The binder covers a helical surface of the bacterial ATP-dependent Clp protease adaptor protein ClpS, where exposed aromatic and aliphatic side chains lie beside a cluster of acidic ones. The structures described here, and every effect on binding, are computed rather than measured.

The target sequence is: MSTREKTSEDLLVDEKLVSQKEIVLYNDDVNTFDHVIETLIYACEHTPEQAEQCSLIVHYNGKCTVKTGPYNDLKPRCTMLLDAGLNAEII

The starting design, a minibinder of 68 residues, is: SVLELIQRAPSLGNDPAAMERLVEKYVGEMKDPEFVRGLIRLLGRVSRDMRKARARLRERIAEIRAAQ

Two binder helices supply most of the starting interface. From helix 1, V2, L3 and I6 together cover target L56, I57, Y60 and N61, while P10 rests on target Q53. From helix 3, E34 and F35 meet target F33, L56, H59 and Y60, and R41, L42 and R45 extend the interface toward target P48, E49 and E52. Each trial mutates the best binder so far, called the parent sequence, and is compared with it.

The first trial, V46I+M50F, alters a helix 3 valine that grazes target E49 and a loop methionine with no stable target contact. Introducing the pair is predicted to raise binding, and both mutations enter the parent sequence. I46 now packs against target E49, F50 makes no lasting contact, and a backbone hydrogen bond between binder Q7 and target Q53 is lost. The longer reach of isoleucine may explain the gain, although neither mutation is tested alone.

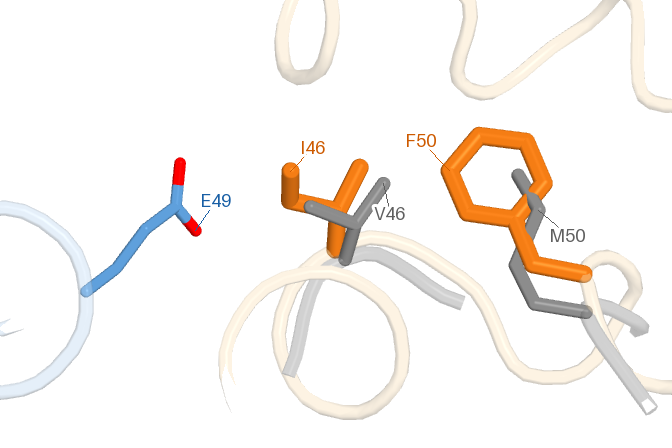
V46I+M50F beside target E49, with old side chains in gray, new ones in orange and target residues in blue. These views use one predicted model apiece and draw its polar contacts as dashes; some don't hold up in repeat predictions, and the text doesn't count them.

Q7F+F35L replaces a helix 1 glutamine that brushes target Q53 and I57, and a helix 3 phenylalanine seated against target F33, L56, H59 and Y60. The variant shows a loss in predicted affinity and is set aside. F7 gains packing on target I57, but L35 no longer reaches target L56, and binder I6 replaces L3 against target Y60. Losing the broad ring at position 35 plausibly costs more than the new contacts return.

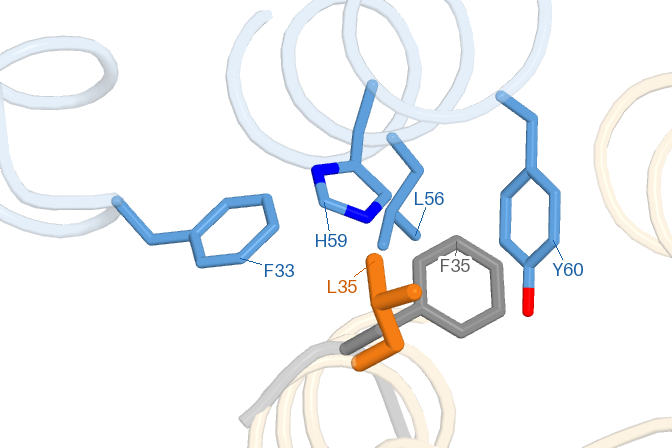
F35L with target F33, L56, H59 and Y60.

F35V+R45E changes the same phenylalanine along with R45, which lies against target P48 and E49. The modelled interface is likely worse than that of the parent sequence. V35 keeps target H59 and Y60 but loses F33 and L56, while E45 retains the arginine's packing partners. Either reduced hydrophobic coverage or a negative charge beside the target's glutamates could be responsible.

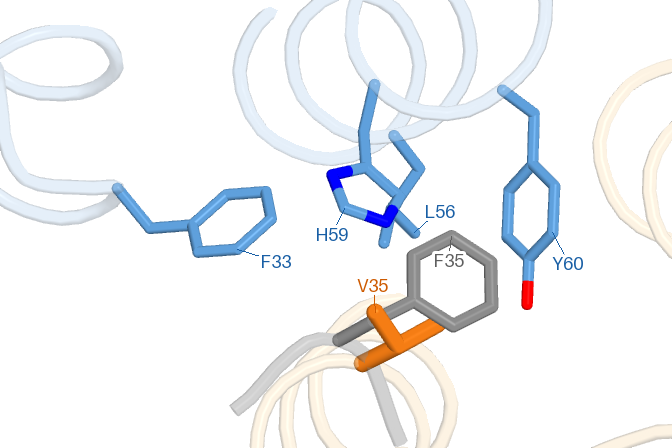
F35V with target F33, L56, H59 and Y60.

Consider next F35I+G38S, which pairs another replacement of that ring with a change at a helix 3 glycine in marginal contact with target E52 and L56. Predicted binding stays about the same, and the parent sequence is retained. I35 loses target L56, but S38 packs against target F33 and L56 and hydrogen bonds to E52, which also gains a salt bridge from binder R45. These additions may offset a loss at position 35.

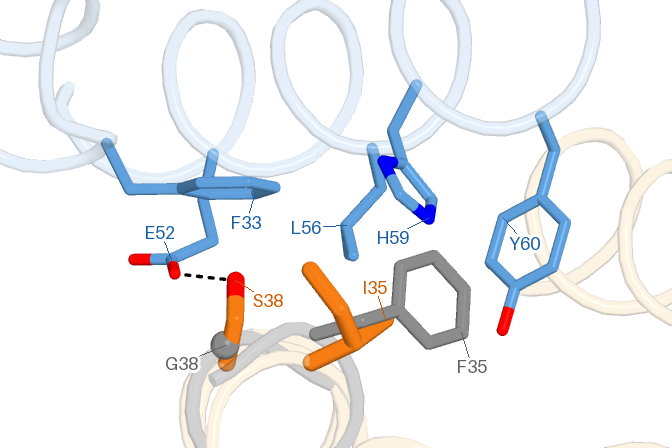
F35I+G38S among target F33, E52, L56, H59 and Y60.

I6E+R45Y removes the arginine over target P48 and E49 together with I6, which packs against target L56 and I57 and makes a backbone hydrogen bond to Q53. When binding is computed, the result is a large loss relative to the parent sequence. The variant cannot be placed reliably on ClpS, so its contacts are unknown. A carboxylate would be costly to bury against leucine and isoleucine, though the tyrosine may also contribute.

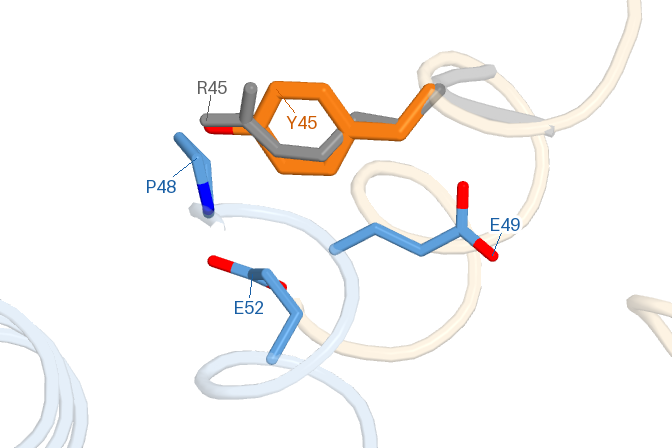
R45Y, overlaid on the parent pose, with target P48, E49 and E52.

S11A changes a helix 1 serine that has no persistent contact with ClpS. Modelling suggests that it leaves recognition of the target essentially unaffected, and it is not carried forward. A11 likewise makes no contact, which fits the neutral result, although a salt bridge appears between binder R45 and target E52.

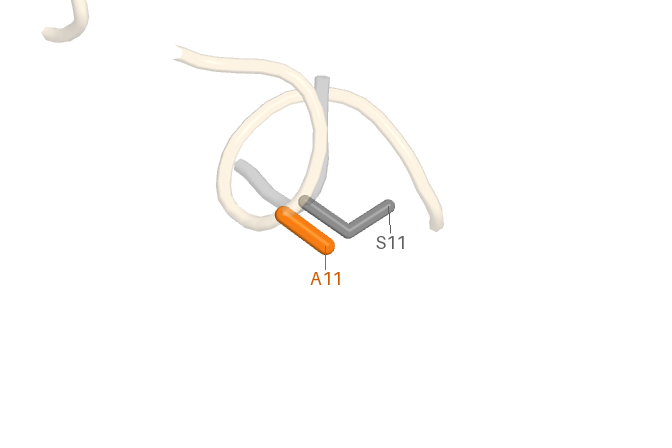
S11A, with no target residue near enough to be drawn.

E20R+I40V alters positions in helices 2 and 3, neither in steady contact with the target. Introducing these mutations is expected to raise binding, and the variant becomes the parent sequence. Neither new side chain engages ClpS. Binder R45 gains a salt bridge to target E52, but the same bridge appears in the neutral trials above, so the contacts do not adequately explain the improvement.

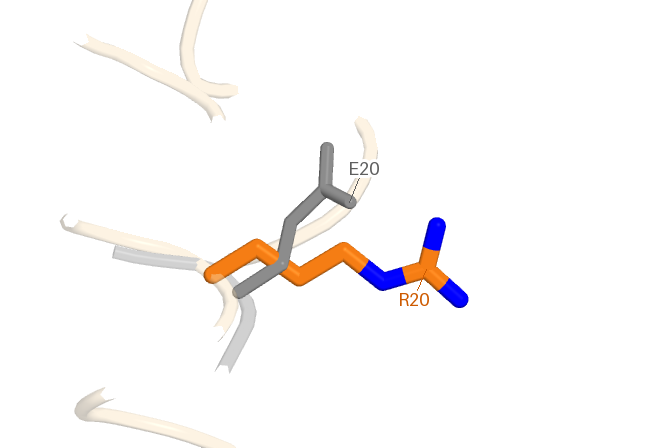
E20R, with no target residue within drawing distance.

V2T+P10R changes both ends of the helix 1 contact strip, where V2 rests on target Y60 and P10 on target Q53. Assessed against ClpS, the variant shows a large loss in predicted affinity, and no dependable binding mode emerges. Threonine adds polarity at a hydrophobic contact, and arginine puts a long, charged chain where a compact ring sat. Either might unsettle the helix against the target.

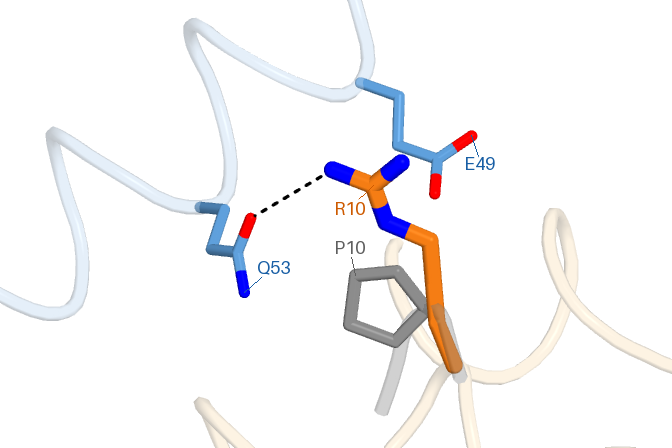
P10R near target E49 and Q53.

I6E+R41L again places glutamate at the position that contacts target Q53, L56 and I57, and also removes an arginine that packs against target E52 and forms a salt bridge with it. The computed interface is likely far worse than that of the parent sequence. With no trustworthy pose, the causes can only be inferred. I6E is common to this and an earlier severe loss, but removing the charge pair could matter too.

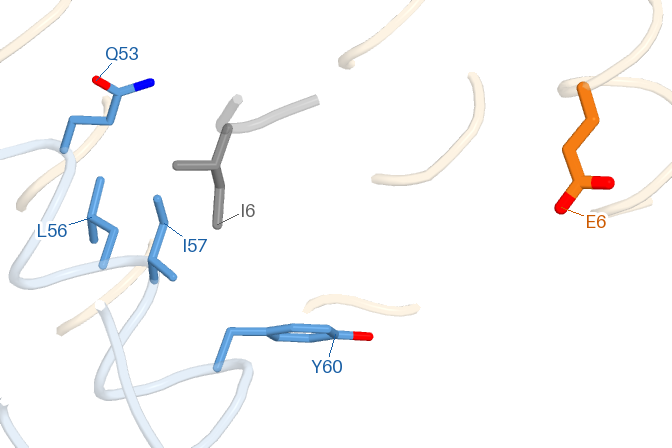
I6E, superimposed on the parent pose, with target Q53, L56, I57 and Y60.

We turn to I6H+R41K, which changes the same hydrophobic contact and the same partner of target E52. It is predicted to hurt binding severely, leaving the binder's placement uncertain. Because lysine preserves the positive charge, suspicion falls more on histidine, whose polar ring is a poor substitute for isoleucine. A specific need for arginine at position 41 cannot be excluded.

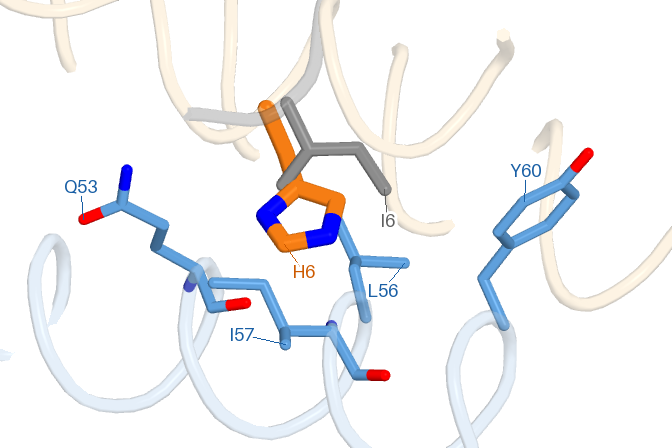
I6H, laid onto the parent pose, with target Q53, L56, I57 and Y60.

M19I+G38I replaces a helix 2 methionine without stable target contacts and the glycine that only skims target E52 and L56. The predicted result for binding is a gain over the parent sequence, and both mutations are kept. I19 makes no steady contact, whereas I38 packs against target F33, I37, E52 and L56. Binder F35, L42 and R45 add packing on target F33, E49 and E52, respectively, although binder D32 loses its hydrogen bond to target H59. Isoleucine probably fills a space that glycine left empty, but its effect is not separated from that of M19I.

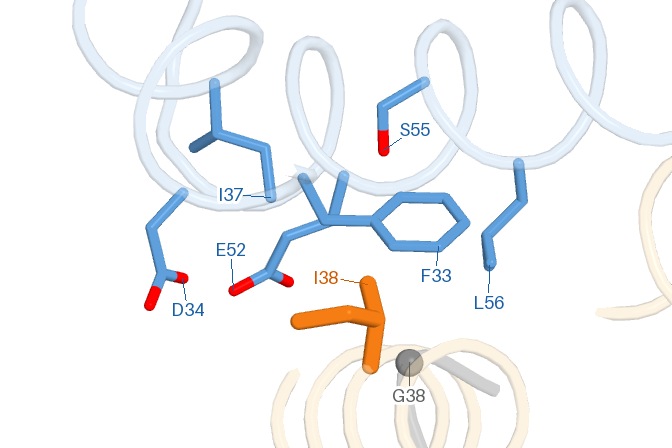
G38I among target F33, D34, I37, E52, S55 and L56.

P10E changes only the proline lying against target Q53. Modelling suggests that it greatly hinders recognition of the target, and no well-defined complex results. Here the loss belongs to a single mutation. Glutamate may be repelled by nearby target E49, or the site may depend on the compact shape and backbone constraint of proline.

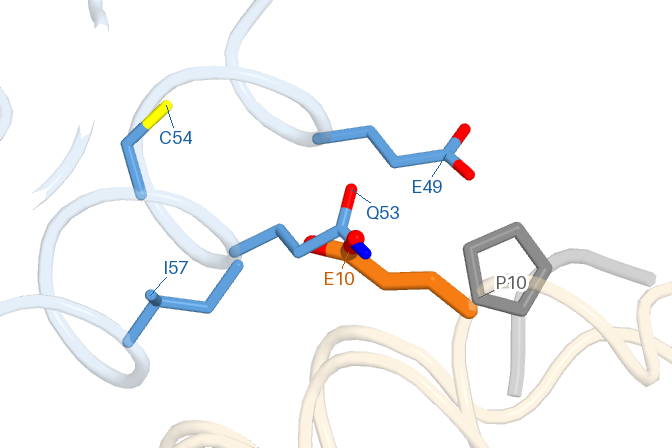
P10E, overlaid on the parent pose, with target E49, Q53, C54 and I57.

Q7A+P10K puts the opposite charge at that proline and shortens the glutamine that lightly touches target Q53 and I57. Introducing the pair is predicted to lower binding sharply, and the new contacts cannot be assigned. Q7A may play a part, but arginine, glutamate and lysine at position 10 all accompany large losses. This points to the loss of proline, or to a long charged replacement of either sign, more than to simple repulsion.

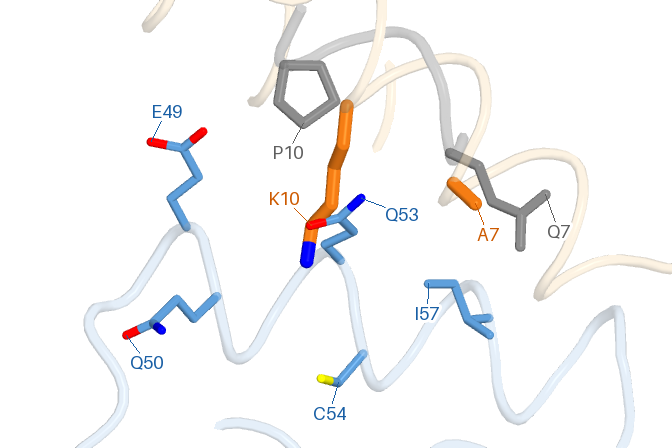
Q7A+P10K, placed on the parent pose, with target E49, Q50, Q53, C54 and I57.

L3I+L42K alters two leucines, L3 against target I57, Y60 and N61, and L42 against target E49, E52, Q53 and L56. For this variant the prediction is a large loss in affinity, without a credible docked arrangement. Although lysine might seem suited to the neighboring glutamates, L42 probably occupies an enclosed space where a charge would be poorly solvated. The altered branching at position 3 may also disturb packing.

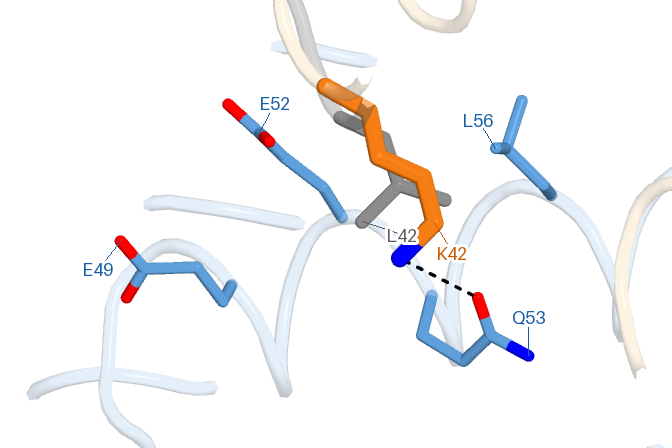
L42K with target E49, E52, Q53 and L56.

D15K reverses the charge of a loop residue with no sustained target contact. Its modelled interface is likely better than that of the parent sequence, and the mutation is adopted. K15 does not engage ClpS either. Binder I46 loses its packing on target E49, and binder E34 comes close to the like-charged target D34, so the contacts do not account for the gain. A more positive binder may complement this acidic surface at long range.

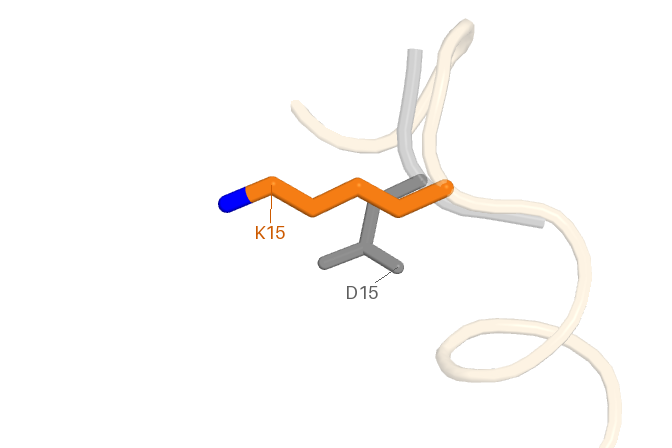
D15K, with no target residue close enough to appear.

Consider now L39V+R45V in helix 3, where L39 leans on target L56, and R45 covers target P48, E49 and E52 while forming a salt bridge with E52. The pair is expected to hurt binding badly, and the pose becomes unreliable. Valine is shorter than either residue, cannot form the salt bridge and is less favorable in a helix, so both mutations are plausible causes.

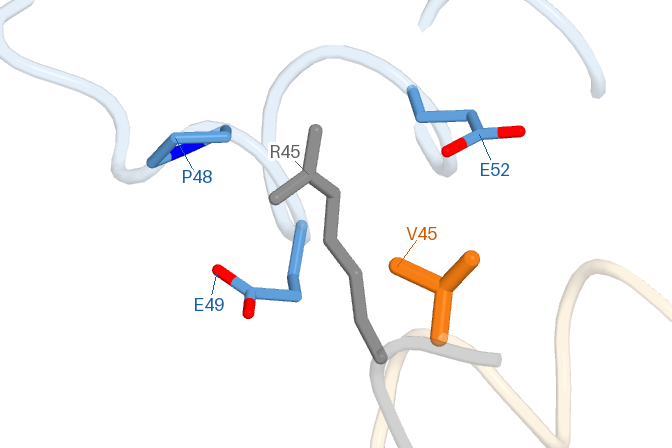
R45V beside target P48, E49 and E52.

I38L+L39K changes the isoleucine set among target F33, I37, E52 and L56, and the adjacent leucine on target L56. Examined for binding, it gives a large computed loss relative to the parent sequence. No pose is firm enough to interpret. Lysine beside a hydrophobic target residue is the more drastic change, though leucine may also fit position 38 less well.

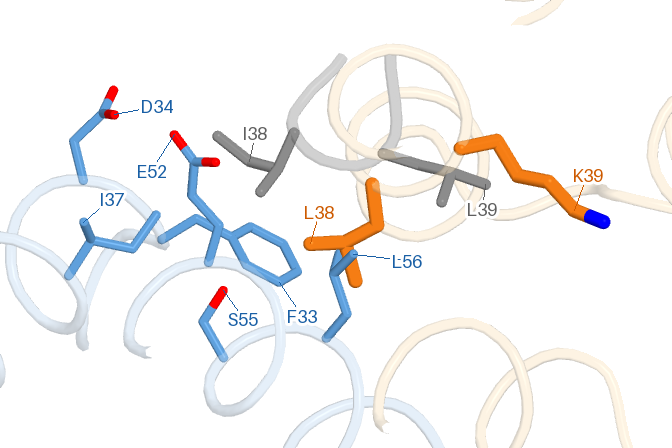
I38L+L39K, superimposed on the parent pose, with target F33, D34, I37, E52, S55 and L56.

F35I+L42R replaces the ring spanning target F33, L56, H59 and Y60, and the leucine now against target E49, E52 and Q53. Modelling suggests that the pair strongly hinders recognition, with no clear placement on ClpS. F35I is tolerated alongside G38S in an earlier parent sequence, whereas both basic replacements of L42 accompany large losses. Arginine is therefore the likelier cause, although it is not isolated.

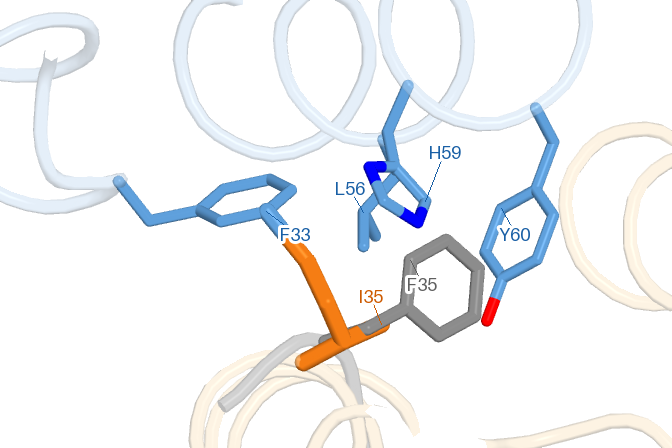
F35I with target F33, L56, H59 and Y60.

The best design overall is the one obtained with D15K. It carries D15K+M19I+E20R+G38I+I40V+V46I+M50F, has a confidently modelled interface and is predicted to bind far better than the starting design.

Its sequence is: SVLELIQRAPSLGNKPAAIRRLVEKYVGEMKDPEFVRILVRLLGRISRDFRKARARLRERIAEIRAAQ

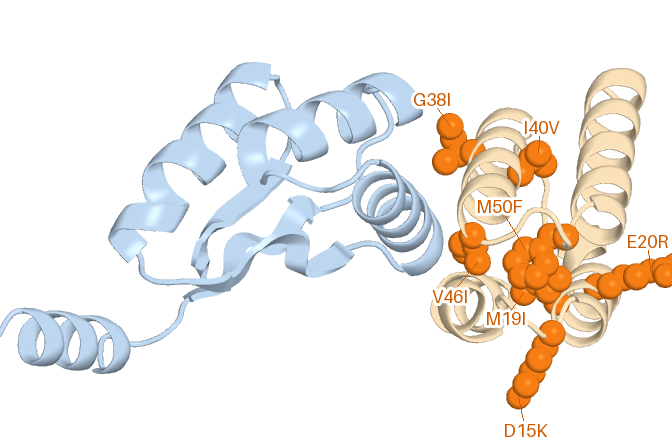
The final complex, with ClpS in pale blue, the binder in pale orange and side chains that differ from the start as orange spheres.

The predictions favor a binder that covers the hydrophobic patch of target F33, I37, L56, I57 and Y60 with closely fitting nonpolar side chains. On binder helix 1, this means aliphatic residues at positions 2, 3 and 6, with proline retained at position 10 against target Q53. On helix 3, it means phenylalanine at 35, a space-filling residue such as isoleucine at 38, and leucines at 39 and 42. Most of these preferences rest on paired mutations, and only that for P10 is tested alone.

Along the acidic edge, the predictions favor arginines: in the final design, binder R37 pairs with target D34, R41 with target D34 and E52, and R45 with target E52. Positive charge away from the interface, as at binder position 15, also appears helpful. They disfavor charged or polar replacements at binder positions 6, 10, 39 and 42, a smaller residue at 35 without compensating contacts, and replacement of R41 or R45.